Tuning a minibinder against a cellobiose transporter subunit

Our target is PTS cellobiose transporter subunit IIC from Lactobacillales, or possibly one domain of it: MNKKCILIVCESGISASLFVSKFIQLHKDQGEDNYIDYASISRVERRLQENQYDVLLLAPQVKKYGEAIGKSIKEAAQTSKIVYIKPEDYNTMNISKINLQVSEVLKDN

We start from this 90-residue minibinder: GEEEVEEIFEKMPKFSDSPFHAIYRVFKDEILDIVEEAEKDEDLDEIIRKIYKVFSEMKEVLIELNLLTDEIKKLMNELKELVIEKVLKR

Folding the sequences together gives this model.
């Protein structure tokens, strides 16, 4: 079975480090073997040139860049899916619900 | 500039290992964003506060992940000195 690659995309700030650390811990606790990576919004294009991703997981603050990110995925010749984190889940750090969104998208691979 | 920051991060233990790679990249990207902001922003006091805050948060997260060693503390100090120097020279 192929590992899935998840790219977390946020604007920079304190909440990004907290979210990423909690997401990492959930994956460890569940025994998941996915590759987890991170990009601030200004570095998404570079990350897409460095690796292939199955899912781009967008924090609410970067939802407005979704169309531009979609173009960058196409330009990198990737078929990555975009998952938009709901503001209420992000604000309450409901990582389990967010990971469920990611898992649903990854089932199609 | 960016290459110097990258070089220091590449020396961090487990830098290339998932999932620790992701947390290092959070801080690397934030640091690079602060340096870029300093080139454009007139509010140096705010930039300096952001620098101290990022390094404080990095320390806290690395402690929680049981990654903070004397080697990493040295690398973090090197990185902080580099970032402050770049901000002051802009």
């Amino acid at each position: 079975m192929n590992k899935k690659c998840i790219l977390i995309v946020c604007e920079s700030g304190i909440s990004a480090s907290l979210f990423v650390s909690k997401f990492i811990q959930l994956h460890k606790d569940q025994g998941e073997d996915n590759y987890i990576d991170y990009a601030s919004i200004s570095r998404v294009e570079r990350r897409l040139q460095e690796n292939q991703y199955d899912v781009l997981l967008l924090a609410p603050q970067v939802k407005k860049y979704g169309e531009a990110i979609g173009k960058s995925i196409k330009e990198a010749a990737q078929t990555s899916k975009i998952v938009y984190i709901k503001p209420e889940d992000y604000n309450t750090m409901n990582i389990s619900k967010i990971n469920l969104q990611v898992s649903e998208v990854l089932k199609d691979n | 500039g960016e290459e110097e920051v990258e070089e220091i991060f590449e020396k961090m233990p487990k830098f290339s290992d998932s999932p620790f790679h992701a947390i290092y990249r959070v801080f690397k990207d934030e640091i690079l964003d602060i340096v870029e902001e300093a080139e454009k922003d007139e509010d140096l006091d705010e930039i300096i506060r952001k620098i101290y805050k990022v390094f404080s948060e990095m320390k806290e997260v690395l402690i929680e992940l049981n990654l903070l060693t004397d080697e990493i503390k040295k690398l973090m100090n090197e990185l902080k000195e580099l970032v402050i120097e770049k901000v002051l020279k802009r």

The binder lays its second helix across the target. On one side is a target helix bearing S17, V20 and I24. Beside it runs a strand, Y35 through S40, followed by the positively charged R43 and R47. Binder A22 and V26 sit mid-site, while its acidic D29, D33 and E36 face the arginines. Every structure and binding effect we discuss is a computed estimate, still awaiting experiment. We compare each trial with the parent, meaning the best design so far.

Trial 1 combines R25->H, E36->D and V61->T. According to the structural model, binding is about unchanged, so we keep the parent. Binder R25 forms salt bridges with target D37 and E50. Histidine gives those up, but hydrogen-bonds to D37 and still lies against target Y38 and R47. The shorter acid at position 36 keeps its bridge to target R43, and position 61 only grazes target S17 either way. The salt bridges at position 25 look replaceable.

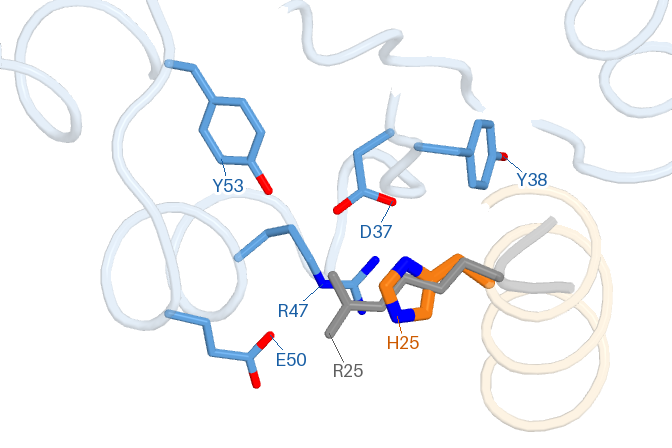
R25->H near target D37, Y38, R47 and E50, with the old side chain gray, the new one orange and target residues blue. These views use one predicted model apiece and draw its polar contacts as dashes; the text follows the consensus of the predictions, so the two can differ.

Trial 2 is A22->Y. With it in place, the binder is predicted to fall far short of the parent. The alanine nestles against target I36 and D37, while the tyrosine variant has no reliable placement. A spot that suits a methyl group probably has no room for an aromatic ring.

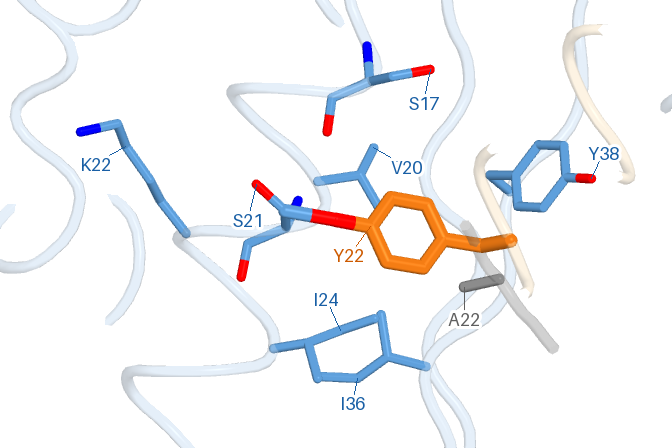
A22->Y among target V20, I24, I36 and Y38.

Trial 3 puts A22->M, D29->W and D33->N in the binder, and predicted binding weakens sharply. In the parent, D29 hydrogen-bonds to target S40 and pairs with target R47, while binder D33 pairs with target R43. The variant's docking is uncertain. Removing acids beside those arginines could hurt, as could extra bulk at position 22, and we cannot separate the effects.

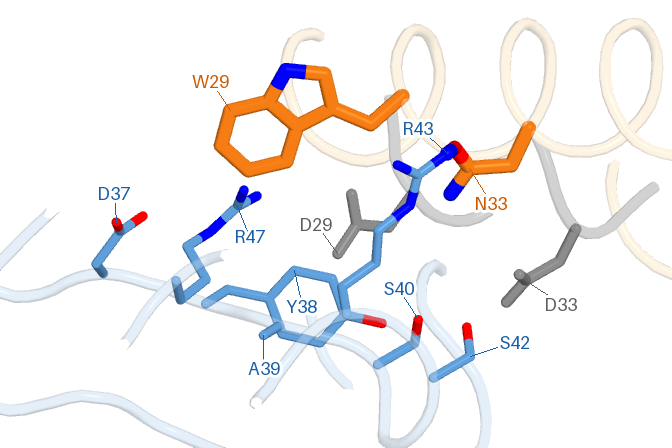
D29->W and D33->N near target Y38, S40, R43 and R47.

Trial 4 brings H21->N, R25->N and E57->M. With these in place, the target is engaged less well in the model than by the parent. Binder position 21 loses its light touch on target Y35 and D37, N25 hydrogen-bonds to target D37, and M57 rests on target I14 as the glutamate does. Binder S18 and A22 also lose contacts along target Y35 and I36. That looser hold on the strand may explain the decline, though we cannot assign it to one substitution.

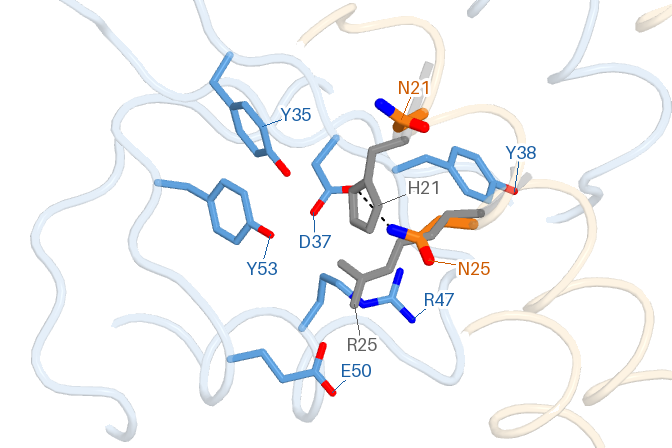
R25->N and H21->N beside target Y35, D37, Y38 and R47.

In trial 5, under A22->E, L32->N and E36->R, computed affinity goes down steeply. There is no dependable complex to inspect, but the parent suggests reasons. Glutamate at position 22 would bring bulk and negative charge next to target D37. Binder L32 and E36 both contact target R43, and reversing the charge at 36 could turn attraction into repulsion.

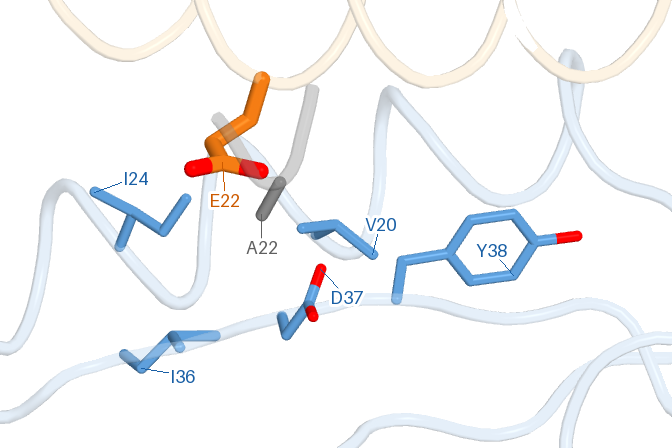
A22->E near target V20, I36, D37 and Y38.

Trial 6, with F27->Y, E30->D and K53->E, seems to diminish predicted affinity. The tyrosine adds a hydrogen bond to target S17. The aspartate still bonds to the backbone of target G13, but no longer nestles against S12 and G13, and binder position 53 lets go of target I14. Contacts with target I36 and R46 also disappear. Apparently the new hydrogen bond does not repay these losses.

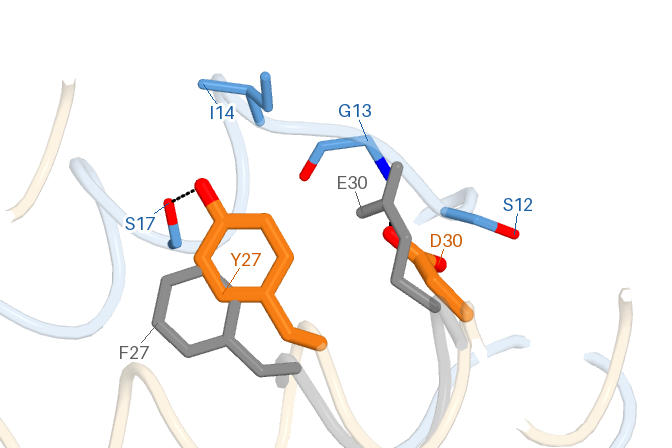
E30->D and F27->Y beside target S12, G13, I14 and S17.

Trial 7 makes E30->S, D33->F and E57->M. The structural model has binding decreasing, and it leaves the binder's position unresolved. Serine may be too short to reach the target loop at S12 and G13, and phenylalanine cannot replace the salt bridge to target R43. The part played by the methionine, at a position that touches target I14 in the parent, is unclear.

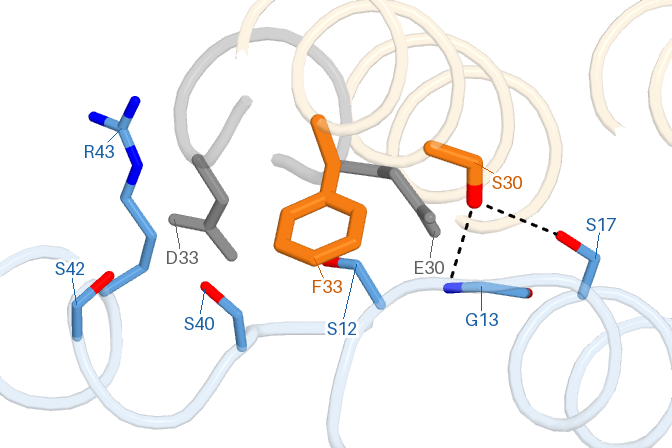
E30->S and D33->F near target S12, G13, S40 and R43.

For trial 8, with D29->S, E30->D and E36->R in place, the binder is expected to underperform the parent by a wide margin. No trustworthy arrangement emerges. Binder D29 and E36 normally pair with target R47 and R43, respectively. Making one neutral and the other positive plausibly spoils the charge match, while shortening residue 30 may add to the cost.

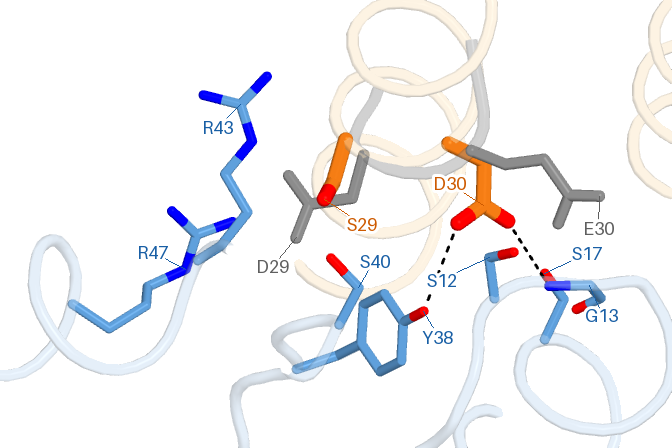
D29->S and E30->D near target G13, S40, R43 and R47.

Trial 9 is a single substitution, A22->L, and it weakens modelled binding. The leucine leaves target I36 and D37 for the hydrophobic V20 and I24, and the binder shifts. Its V61 picks up target I14, but its S18 comes off the strand and its I23 loses target V20. Even with compatible neighbours, the larger side chain seems to fit only by displacing the binder.

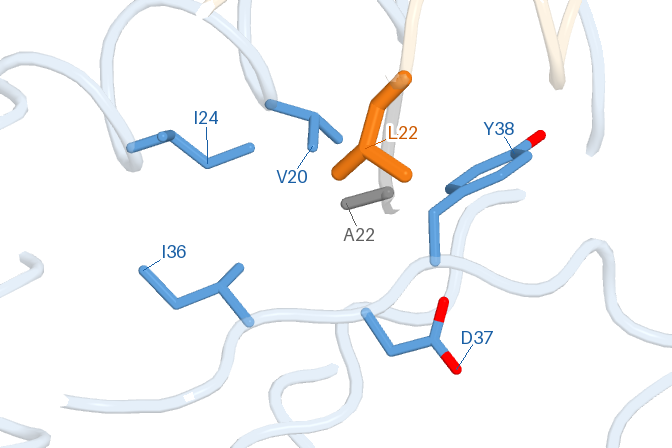
A22->L among target V20, I24, I36 and D37.

In trial 10, with K28->L in place, the target is predicted to be engaged about as well as by the parent. The lysine sits near the like charge of target R47, and the leucine makes no lasting contact. Any repulsion there is probably minor, and the substitution is not carried forward.

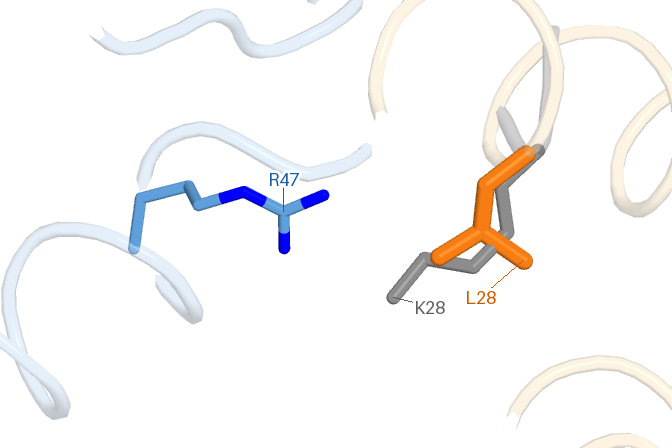
K28->L beside target R47.

Under F27->Q, in trial 11, computed affinity drops. The phenylalanine lies against target S17, and with glutamine the model cannot settle on a binding arrangement. The ring may supply useful packing or support the binder's own helices, but the contacts alone do not tell us which.

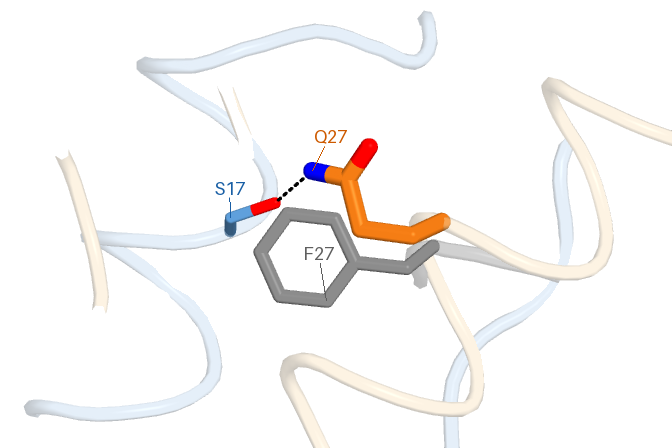
F27->Q beside target S17.

Trial 12 joins A22->R, E30->N and L32->T, which seem to diminish affinity greatly in the prediction. The new contacts are too uncertain to read. Arginine might look like a partner for target D37, but its length probably crowds the space that alanine fills. The other substitutions could also disturb contacts with target G13 and R43.

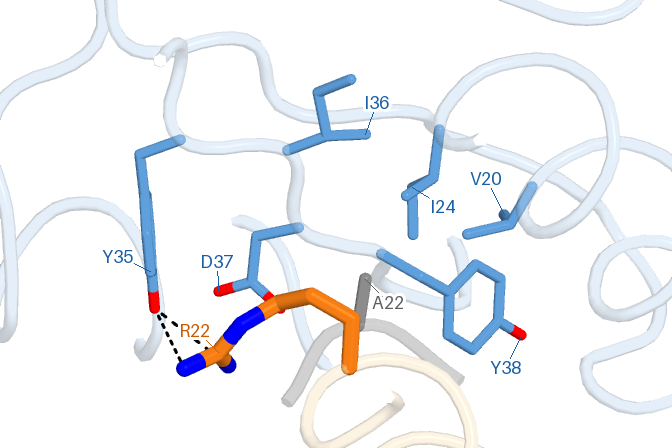
A22->R near target V20, I24, I36 and D37.

Trial 13 is R25->K. According to the model, it greatly decreases binding, leaving no well-defined complex. Lysine keeps the charge but lacks arginine's flat, hydrogen-bonding end, which may matter beside target D37 and Y38. Since histidine is tolerated here, positive charge is evidently not the deciding feature. The contacts do not explain so large a fall.

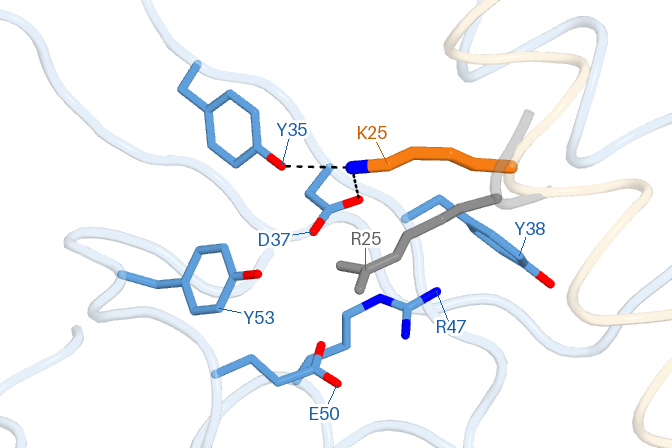
R25->K near target D37, Y38, R47 and E50.

Trial 14 introduces S18->F, D29->R and D33->W, and the modelled binder appears far weaker than the parent. It cannot be placed with any certainty. In the parent, S18 hydrogen-bonds to the backbone of target I36, and the aspartates face target R43 and R47. Offering those arginines a positive charge and a bulky ring is a likely source of trouble.

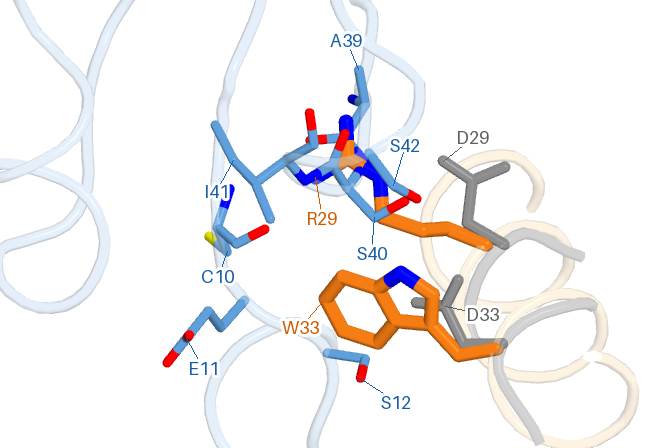
D29->R and D33->W, with the variant overlaid on the parent's pose, near target S12, A39, S40 and S42.

Trial 15 places R25->N alone in the binder, and it strengthens predicted binding. Asparagine gives up the salt bridges but hydrogen-bonds to target D37 and stays against Y38, while binder I23 loses its touch on target S17. A compact, neutral amide may satisfy D37 without holding a positive charge near target R47. This design becomes the parent. It also suggests that the decline in trial 4 involves the accompanying substitutions.

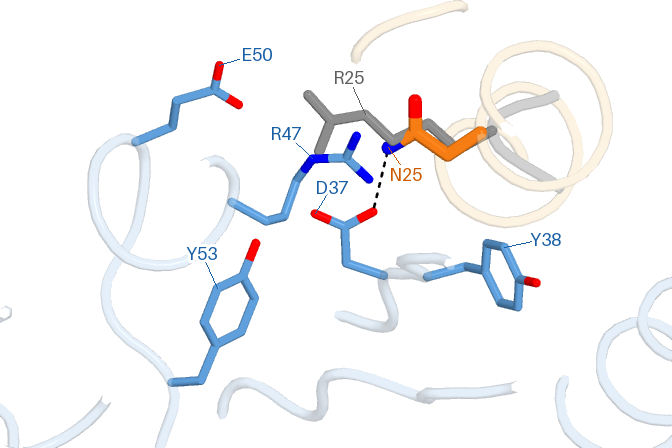
R25->N near target D37, Y38, R47 and E50.

Trial 16 applies A22->L to this new parent. With it in place, the target is engaged far less well in the prediction. Alanine's fit against target I36 and D37 gives way to no clear binding mode. Leucine now fares poorly in both backgrounds, which supports the idea that space here is tight.

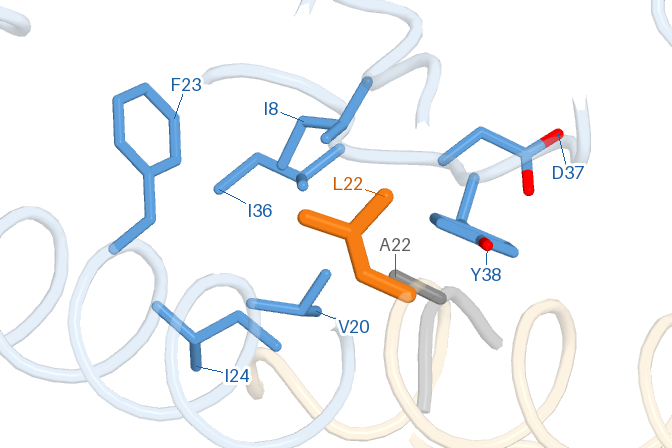
A22->L, with the variant overlaid on the parent's pose, among target V20, F23, I24 and I36.

Trial 17 combines F20->Y, V54->A and L65->H. Under these substitutions, computed affinity goes up. Neither binder F20 nor L65 has a steady partner on the target. Now Y20 lies against target I24 and K28 and hydrogen-bonds to K28, while H65 hydrogen-bonds to target S21 and rests on I24 and Q25. Binder A54 gives up the valine's contact with target I14, and contacts with target R46 and Y35 go, as new ones form at S15 and S17. Rings with polar atoms plausibly suit this partly polar helix, though no substitution is tested alone. We keep all three.

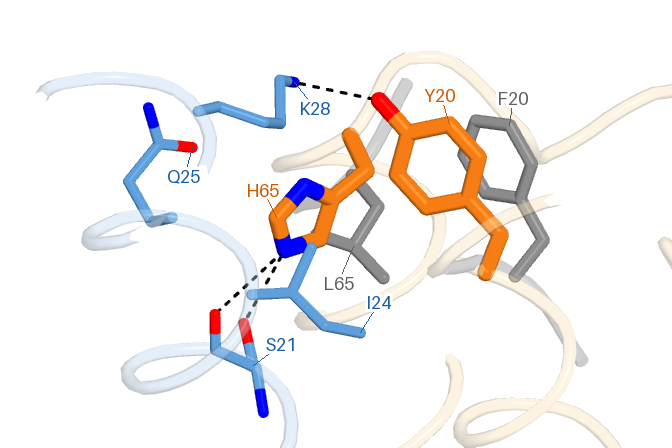
L65->H and F20->Y beside target S21, I24, Q25 and K28.

The best design therefore carries F20->Y, R25->N, V54->A and L65->H, and is predicted to bind far better than the start, with a confidently modelled interface. Here is its sequence: GEEEVEEIFEKMPKFSDSPYHAIYNVFKDEILDIVEEAEKDEDLDEIIRKIYKAFSEMKEVLIEHNLLTDEIKKLMNELKELVIEKVLKR

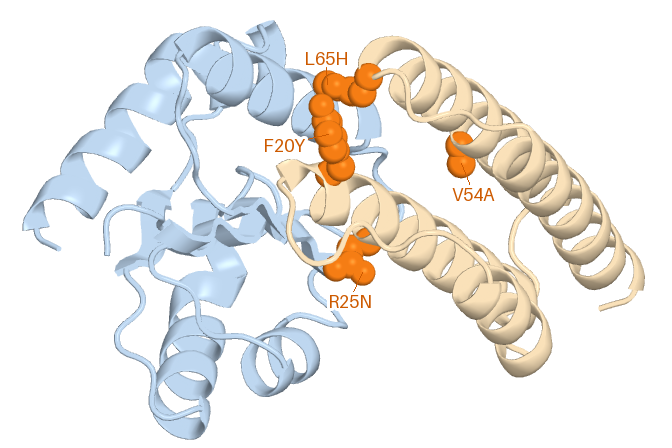
The whole final complex, with the target pale blue, the binder pale orange and side chains that differ from the start as orange spheres.

So what does this target want? At the centre, the predictions favor a close-fitting helix, with a small alanine at binder position 22 against the strand and V26 against target A16, S17, V20 and Y38. At binder position 25, they prefer asparagine, hydrogen-bonded to target D37. They favor keeping acids at 29, 33 and 36 opposite target R43 and R47, and glutamate at 30 by the target loop, although that evidence comes from combined substitutions. Phenylalanine remains the choice at 27. Along the target helix, they favor tyrosine at binder position 20 and histidine at 65, tested together with alanine at 54. What they discourage in the binder is bulk at 22, lysine at 25, glutamine at 27, and positive or bulky replacements for the acids that face the target's arginines.